The target is a DUF3887 domain-containing protein from Flavobacteriales: MKLQIHILLAGLLLFLNGVSKAQEVSNRKAVNDTLNYLKKFETNKEKYVGKSFSRLLKDLAQMHPKTAKSTFNDDQARSIPSTIFGFSGKAPDSGNEIILLVKWKADNIPTTPIEFSEQEHNYRFTVSEKNFFMKKVVKDIIVYK

The starting antibody Fv, numbered sequentially along each chain, is: VH: QVQLQQPGTDLVKPGASVKLSCKASGYTFTDLLMHWVKQRPGQGLEWIGNINPRTGKINQNEKFKNKATLTVDKSSSTAYMHLSSLTSEDSAVYYCAIRLDDVLYWGQGTTLTVSS VL: DIVMTQSQKFMSTSVGDRVSVTCKASQNIGSYLAWYQQKPGQSPKALIYSASSRASGVPDRFTGSGSGTDFTLTISDVQSEDLTEYFCEQYYNKALTFGGGTKLEIK

Modelled complex:
Amino acid sequence: MKLQIHILLAGLLLFLNGVSKAQEVSNRKAVNDTLNYLKKFETNKEKYVGKSFSRLLKDLAQMHPKTAKSTFNDDQARSIPSTIFGFSGKAPDSGNEIILLVKWKADNIPTTPIEFSEQEHNYRFTVSEKNFFMKKVVKDIIVYK
Amino acid sequence: QVQLQQPGTDLVKPGASVKLSCKASGYTFTDLLMHWVKQRPGQGLEWIGNINPRTGKINQNEKFKNKATLTVDKSSSTAYMHLSSLTSEDSAVYYCAIRLDDVLYWGQGTTLTVSS
Amino acid sequence: DIVMTQSQKFMSTSVGDRVSVTCKASQNIGSYLAWYQQKPGQSPKALIYSASSRASGVPDRFTGSGSGTDFTLTISDVQSEDLTEYFCEQYYNKALTFGGGTKLEIK
């Protein structure tokens, strides 16, 4: 009786530790797989640099952006040097999220409507944002955690 | 399916206040700004303002800054517009609206009548 | 504020005709323009967004055109249910503004 109870409790503790460890490994693997997938676009950036964003977006077929937040310069044109794209649906820069940073070639596309649209949609990547960014030319691609 | 439910009518006396409601469903309430628009009979549409349901931030037409106060209740997915010091000029249909995919989706509108 | 002008308040037409409703913006708004239909006692219904794109479920007889400051909603083969009111809207900036409306009436 007592020995069987100790064996059962020891077995249960080992099982619970094994389940917890397996969950941690599975979560870490999923994050690493996502990072590795997105890093390919940084590593292979020459395929996209100098091309419209639509080409990069088309090749992101396995992971569609869910958020986008642009940086606006303090110049008269309110130009956009870069936009960060998120894939989790969390607020941009909320931490523990893999980010695709796209730097844009300078252009003369008016930015008033996208600045408002990003605020209107709380930085959700909607058709409105997609249609705007598809016209822009990629200058650089950076992927980070 | 996006739905913005508004009461159909409200009748109030001059000088009183009213709180108009807009209950949202079919999307995540905190994802989009809620707009309010006034339409007087035989006249055009006037944008009153909007509120960000996530942050509470308000953008408002200056014409309405002393007339309308915008609030939200996240737990009920409901936006509110409080109109104060009512006059006959406030008699109108009031719409709530959201923009999704470059298209405004409109509530049914509340017809407010301020009777003298 | 960006002023949206629909110069014709009323237009007469007949079923089967082609009619064009115009809208002019006080400044360049690119293609950030929408068209709405409003029947009596109803809320506005979207027809066109981005100046020329048809909203879901809108018949092909409705077409939008223009960019910058001058915009047109064209209804080909007018139907009896089309004899109602049409508004333009700019969403170029956060202060939304609307045209005064154009009501299509039976000739």

All structures and effects on binding here are computed predictions, not measurements.

What is the predicted consequence for binding of heavy-chain H35R with light-chain Y92L? Binding is greatly reduced. In the parent sequence, His35 hydrogen-bonds to target Glu120, and Tyr92 rests against target Thr112 and Pro113. The mutant cannot be placed reliably. Arginine could pair with glutamate but may be too long here, while leucine lacks a flat ring to lay against proline.

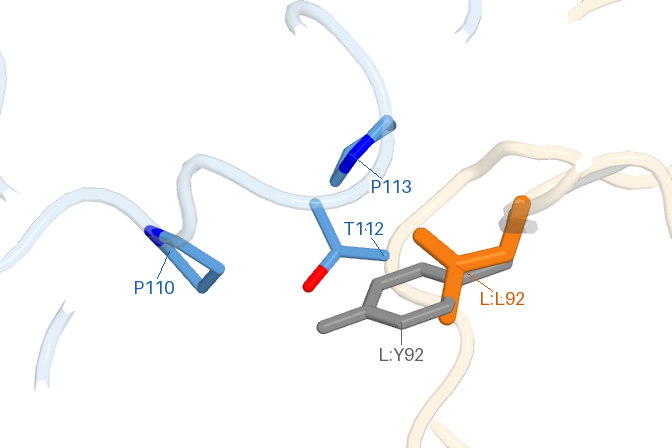
Light-chain Y92L is overlaid on the parent's binding position near target Pro110, Thr112 and Pro113, with the old side chain gray, the new orange and target residues blue. Only one of the repeated predictions is pictured each time, with dashes for its possible hydrogen bonds; the discussion ignores those that don't recur across predictions.

Is predicted binding impaired by heavy-chain L32K with light-chain Y92L? Yes, severely. Leu32 ordinarily leans on target His121, and the mutant has no dependable binding position. Lysine may be unwelcome so near target Arg124, but Tyr92 is lost again too, so the blame cannot be divided.

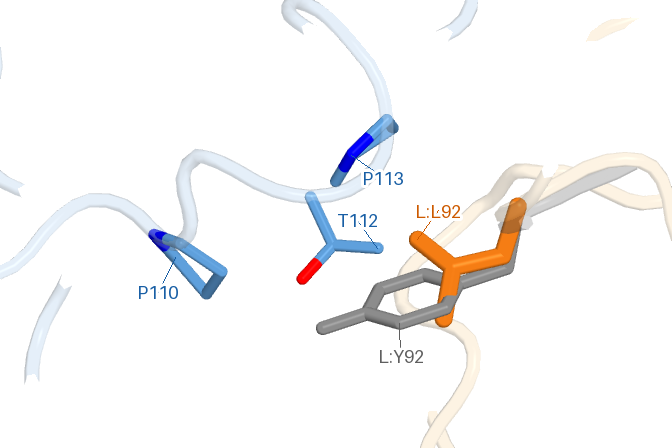
Light-chain Y92L is overlaid on the parent's binding position beside target Pro110, Thr112 and Pro113.

True or false: would light-chain Y92W and N93Q cost the binder some predicted binding? True, a great deal. Asn93 only grazes target Thr112 and Phe116, whereas Tyr92 sits against Thr112 and Pro113. The mutant's placement is uncertain. Tryptophan keeps an aromatic ring, so its extra bulk, or the longer glutamine, may fit poorly.

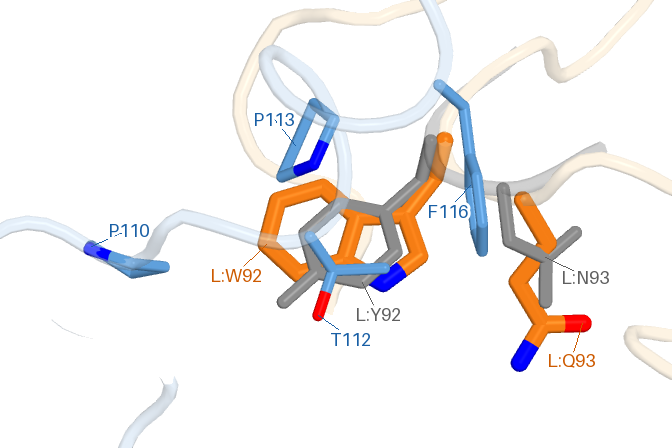
Light-chain Y92W and N93Q are shown with target Pro110, Thr112, Pro113 and Phe116.

Would swapping the parent sequence for the heavy-chain L33F and D102V mutant improve predicted binding? No, it is a major setback. Leu33 nestles against target Glu120, their backbones hydrogen-bonded, and Asp102 hydrogen-bonds to target Ser128. No trustworthy complex emerges. Phenylalanine could crowd the backbone pairing, and valine's side chain cannot hydrogen-bond.

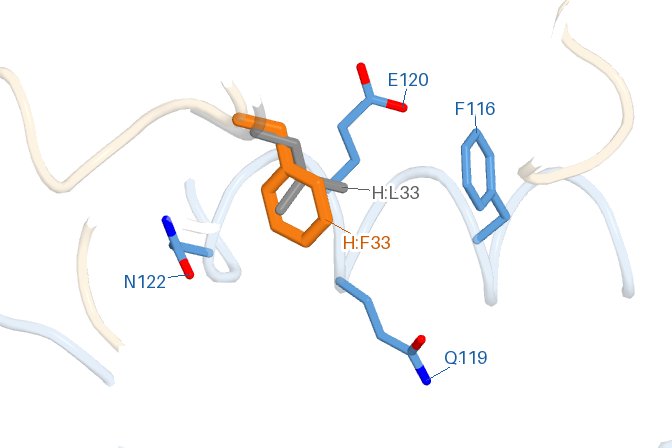
Heavy-chain L33F is shown with target Phe116, Gln119, Glu120 and Asn122.

Is predicted binding gained or reduced with heavy-chain N50I and R99H? It is sharply reduced. Asn50 merely brushes target Phe116, but Arg99 lies along target Glu120 and forms a salt bridge with it. The new contacts are uncertain. Histidine, shorter and mostly neutral, probably cannot replace that bridge, though isoleucine may also contribute.

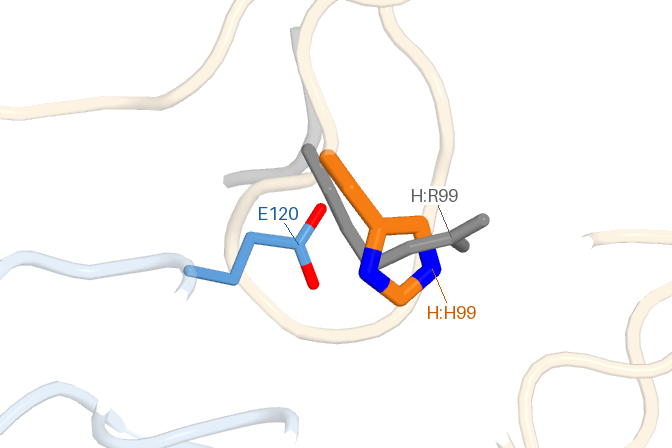
Heavy-chain R99H is shown with target Glu120.

Given heavy-chain R54Q and light-chain K94V, would the binder be expected to hold the target more firmly? No, less firmly. Arg54 rests on target Asn122 and Lys94 on target Phe116, and the mutant lacks a reliable placement. Both edits shorten a long side chain, so lost reach is a plausible cause.

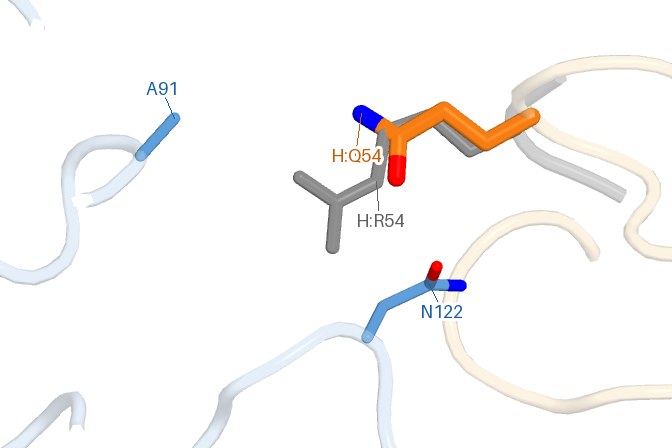
Heavy-chain R54Q is shown with target Ala91 and Asn122.

How does predicted binding respond to heavy-chain L33N with light-chain N93L? It falls steeply. The edits replace Leu33, against target Glu120, and Asn93, at the fringe of the interface. The resulting arrangement is unclear. Asparagine could still make the backbone hydrogen bond, so the loss of leucine's nonpolar surface may matter.

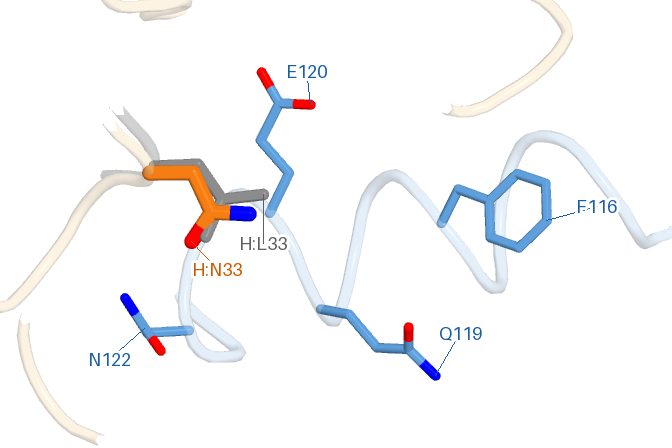
Heavy-chain L33N is shown with target Phe116, Gln119, Glu120 and Asn122.

Do heavy-chain D31T and L33N impair predicted binding? Yes, badly. Asp31 lies against target Arg124 in a salt bridge, which neutral threonine cannot form, and Leu33 is again removed from beside target Glu120. The mutant finds no convincing fit, and either edit could be responsible.

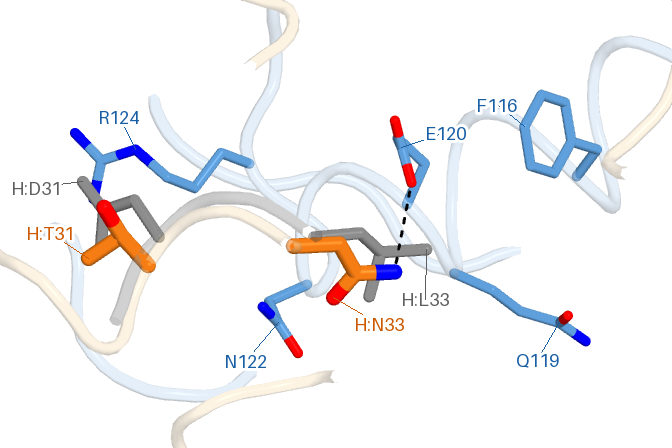
Heavy-chain D31T and L33N are shown with target Phe116, Gln119, Glu120, Asn122 and Arg124.

True or false: would heavy-chain L32D and D101P weaken predicted binding? False, the binder gains. Position 32 trades leucine's contact with target His121 for a salt bridge to target Arg124. Where Asp101 only skims target Val127, Pro101 settles against it and makes backbone hydrogen bonds to target His121 and Ser128. Both charge pairing and a closer fit may help. Both edits enter the parent sequence.

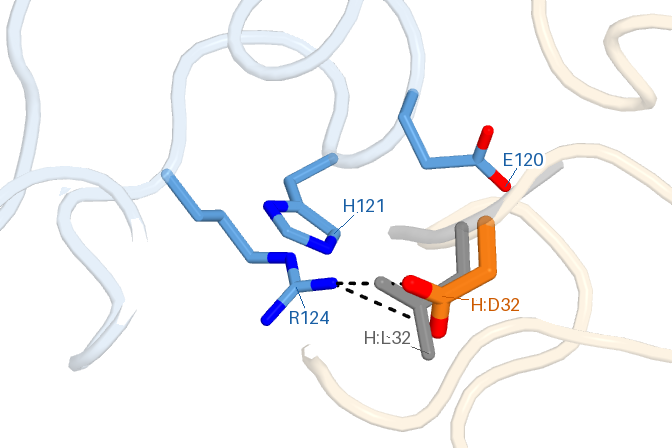
Heavy-chain L32D is shown with target Glu120, His121 and Arg124.

Would replacing the parent sequence with the heavy-chain L100K and light-chain K94M mutant improve predicted binding? Yes, it is an improvement. Met94 keeps lysine's contact with target Phe116 and adds target Gln119, which heavy-chain Leu33 now reaches too. A long, uncharged side chain plausibly suits the aromatic surface. Leu100 has no lasting target contact, and Lys100 sits near the like-charged target Arg124, so its contacts do not explain the gain. Both edits are carried forward.

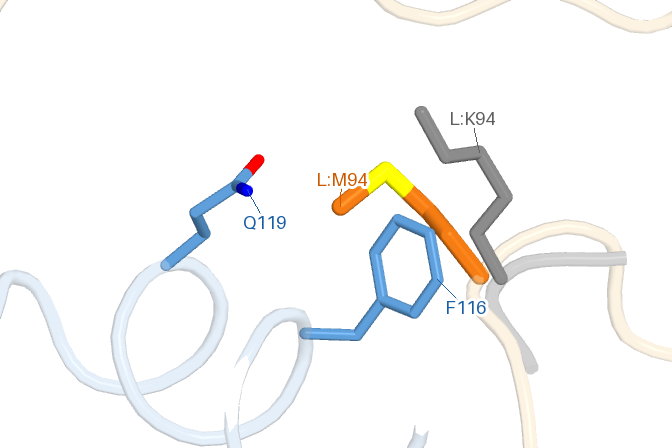
Light-chain K94M is shown with target Phe116 and Gln119.

Is predicted binding gained or reduced with heavy-chain T30S and D102E? Neither, it is about the same. Ser30 keeps the hydrogen bond to target Asn122, which uses the binder's backbone. Glu102 preserves aspartate's hydrogen bond to target Ser128 and fits more closely against it. These conservative edits leave the chemistry much as it is, and neither is adopted.

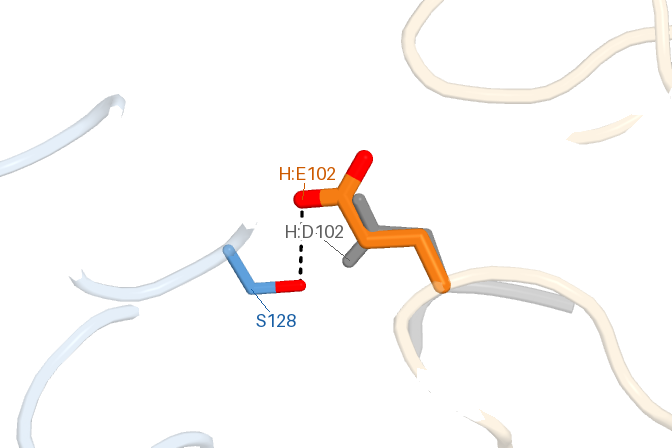
Heavy-chain D102E is shown with target Ser128.

With heavy-chain D32Q and light-chain Y92S, would the modelled grip be firmer? No, much weaker. Glutamine lacks the charge for Asp32's salt bridge to target Arg124, and serine offers little of the surface Tyr92 lays against target Thr112 and Pro113. Either loss may explain why the mutant has no well-defined placement.

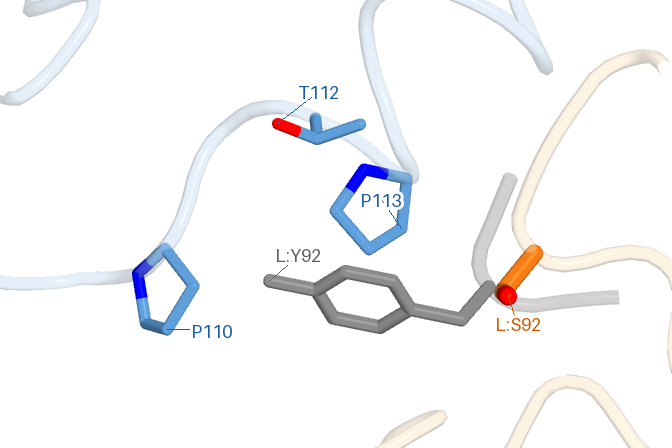
Light-chain Y92S is shown with target Pro110, Thr112 and Pro113.

What do heavy-chain D32Y and L33H mean for predicted binding? It is greatly reduced. Tyr32 lies against target Arg124 without the salt bridge. His33 still touches target Glu120 and hydrogen-bonds to its backbone, but Leu33's backbone-to-backbone bond and contact with target Gln119 are gone. Heavy-chain Lys100 is no longer close to Arg124, yet that brings no rescue. Simple contact seems a poor substitute for the charge pair and backbone pairing.

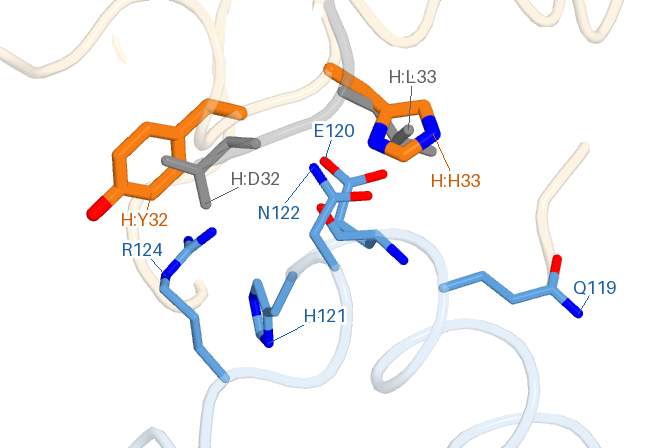
Heavy-chain L33H and D32Y are shown with target Gln119, Glu120, His121, Asn122 and Arg124.

Is predicted binding harmed by light-chain Y92T and M94S? Yes, heavily. Tyr92 covers target Thr112 and Pro113, and Met94 covers target Phe116 and Gln119. The mutant cannot be positioned with confidence. Small polar side chains probably leave this largely nonpolar face of the helix uncovered.

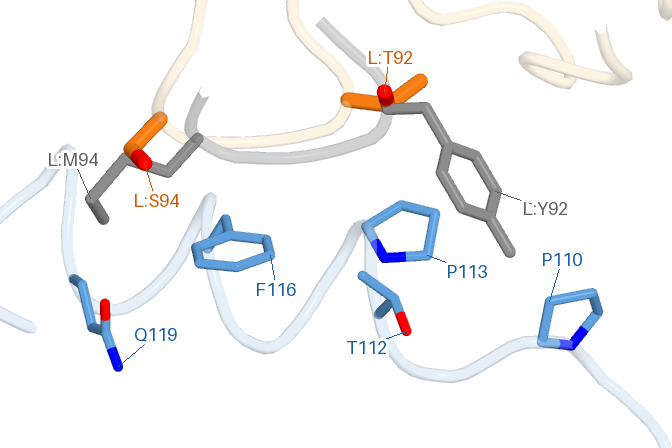
Light-chain Y92T and M94S are shown with target Pro110, Thr112, Pro113, Phe116 and Gln119.

True or false: would heavy-chain D31N and R99S cost predicted binding? True, and the loss is large. In the parent sequence, Asp31 holds target Arg124 through close contact, a salt bridge and a backbone hydrogen bond, while Arg99 lies against target Glu120. The mutant sits differently, with neither Asn31 nor Ser99 in steady contact. Removing both charges may release the heavy chain from its site.

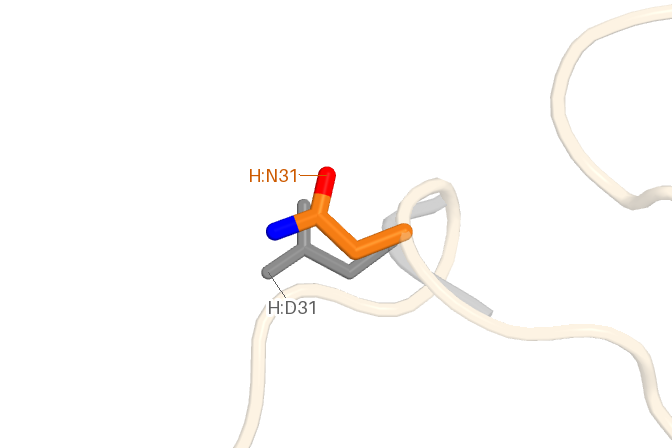
Heavy-chain D31N is shown with the old binder overlaid on the new binding position and no target residue close enough to draw.

Would exchanging the parent sequence for the heavy-chain P101D and D102E mutant improve predicted binding? Yes, it is a step up. Restoring Asp101 gives up proline's backbone hydrogen bond to target His121 and most contact with target Val127. Glu102 only skims target Ser128 and Asn131, without Asp102's hydrogen bond. Elsewhere in the heavy chain, Asp31 loses its backbone bond to target Arg124, but Asp32 gains a hydrogen bond to His121 and Arg99 regains its salt bridge with target Glu120. The benefit therefore seems indirect. Both edits are kept.

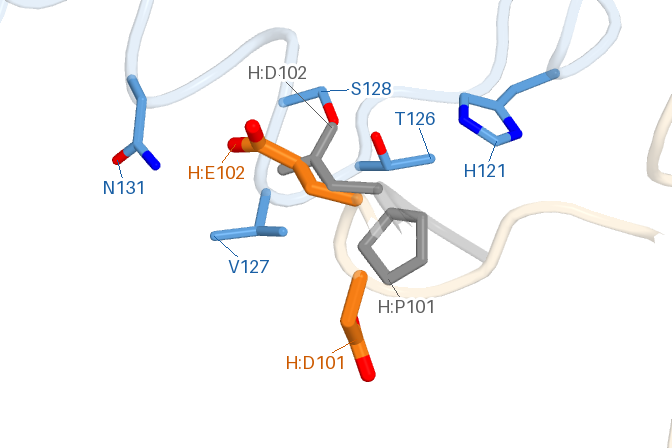
Heavy-chain P101D and D102E are shown with target His121, Thr126, Val127, Ser128 and Asn131.

Is predicted binding gained or reduced with heavy-chain D31T and K100R? It is drastically reduced, and the mutant's placement is unreliable. Threonine removes Asp31's salt bridge to target Arg124, while arginine keeps a positive charge at position 100, where lysine sits near that same residue. The lost bridge is a likely cause, though the bulkier arginine may share in it.

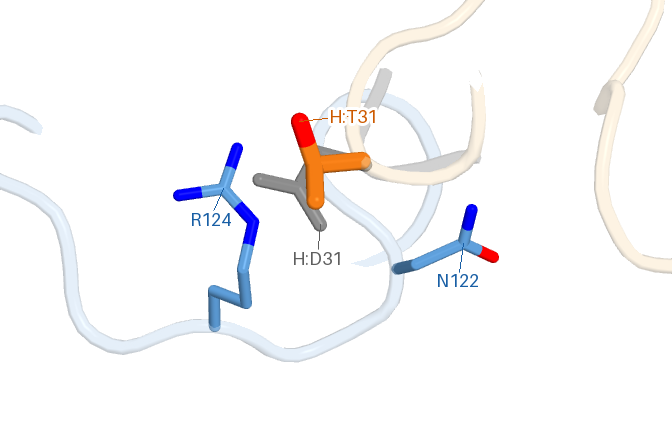
Heavy-chain D31T is overlaid on the parent's binding position beside target Asn122 and Arg124.

The best design carries heavy-chain L32D, L100K and D102E and light-chain K94M, and is predicted to bind far better than the start, with a confidently modelled interface: VH: QVQLQQPGTDLVKPGASVKLSCKASGYTFTDDLMHWVKQRPGQGLEWIGNINPRTGKINQNEKFKNKATLTVDKSSSTAYMHLSSLTSEDSAVYYCAIRKDEVLYWGQGTTLTVSS VL: DIVMTQSQKFMSTSVGDRVSVTCKASQNIGSYLAWYQQKPGQSPKALIYSASSRASGVPDRFTGSGSGTDFTLTISDVQSEDLTEYFCEQYYNMALTFGGGTKLEIK

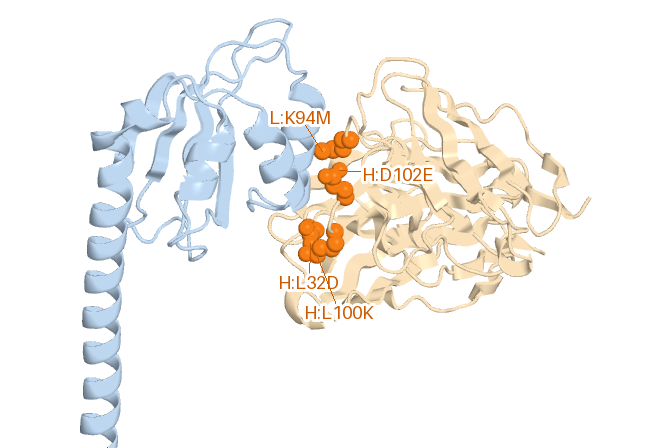
The final complex shows the target in pale blue, the binder in pale orange and side chains that differ from the start as orange spheres.

Because every mutant pairs two edits, preferences at single positions remain inferences. The predictions favor a heavy chain that complements the target's charges: aspartates at 31 and 32 for Arg124, with Asp32 also bonding to His121, and Arg99 and His35 for Glu120. Heavy-chain Leu33 supplies a moderate-sized nonpolar side chain against Gln119 and Glu120, along with backbone pairing. Heavy-chain Thr30, Asn52 and Arg54 engage the target's loop at Asn122.

On the light chain, the predictions favor aromatic and nonpolar cover: Tyr32 on target Pro113, Tyr92 on Pro110, Thr112 and Pro113, and Met94 and Leu96 on Phe116. There is more latitude at heavy-chain 30 and 100 to 102, where conservative or even charge-changing edits can be accommodated.

The predictions weigh against removing the charges at heavy-chain 31, 32 and 99, putting aromatic or polar residues at heavy-chain 33, shortening light-chain 94, or replacing light-chain Tyr92, even with tryptophan.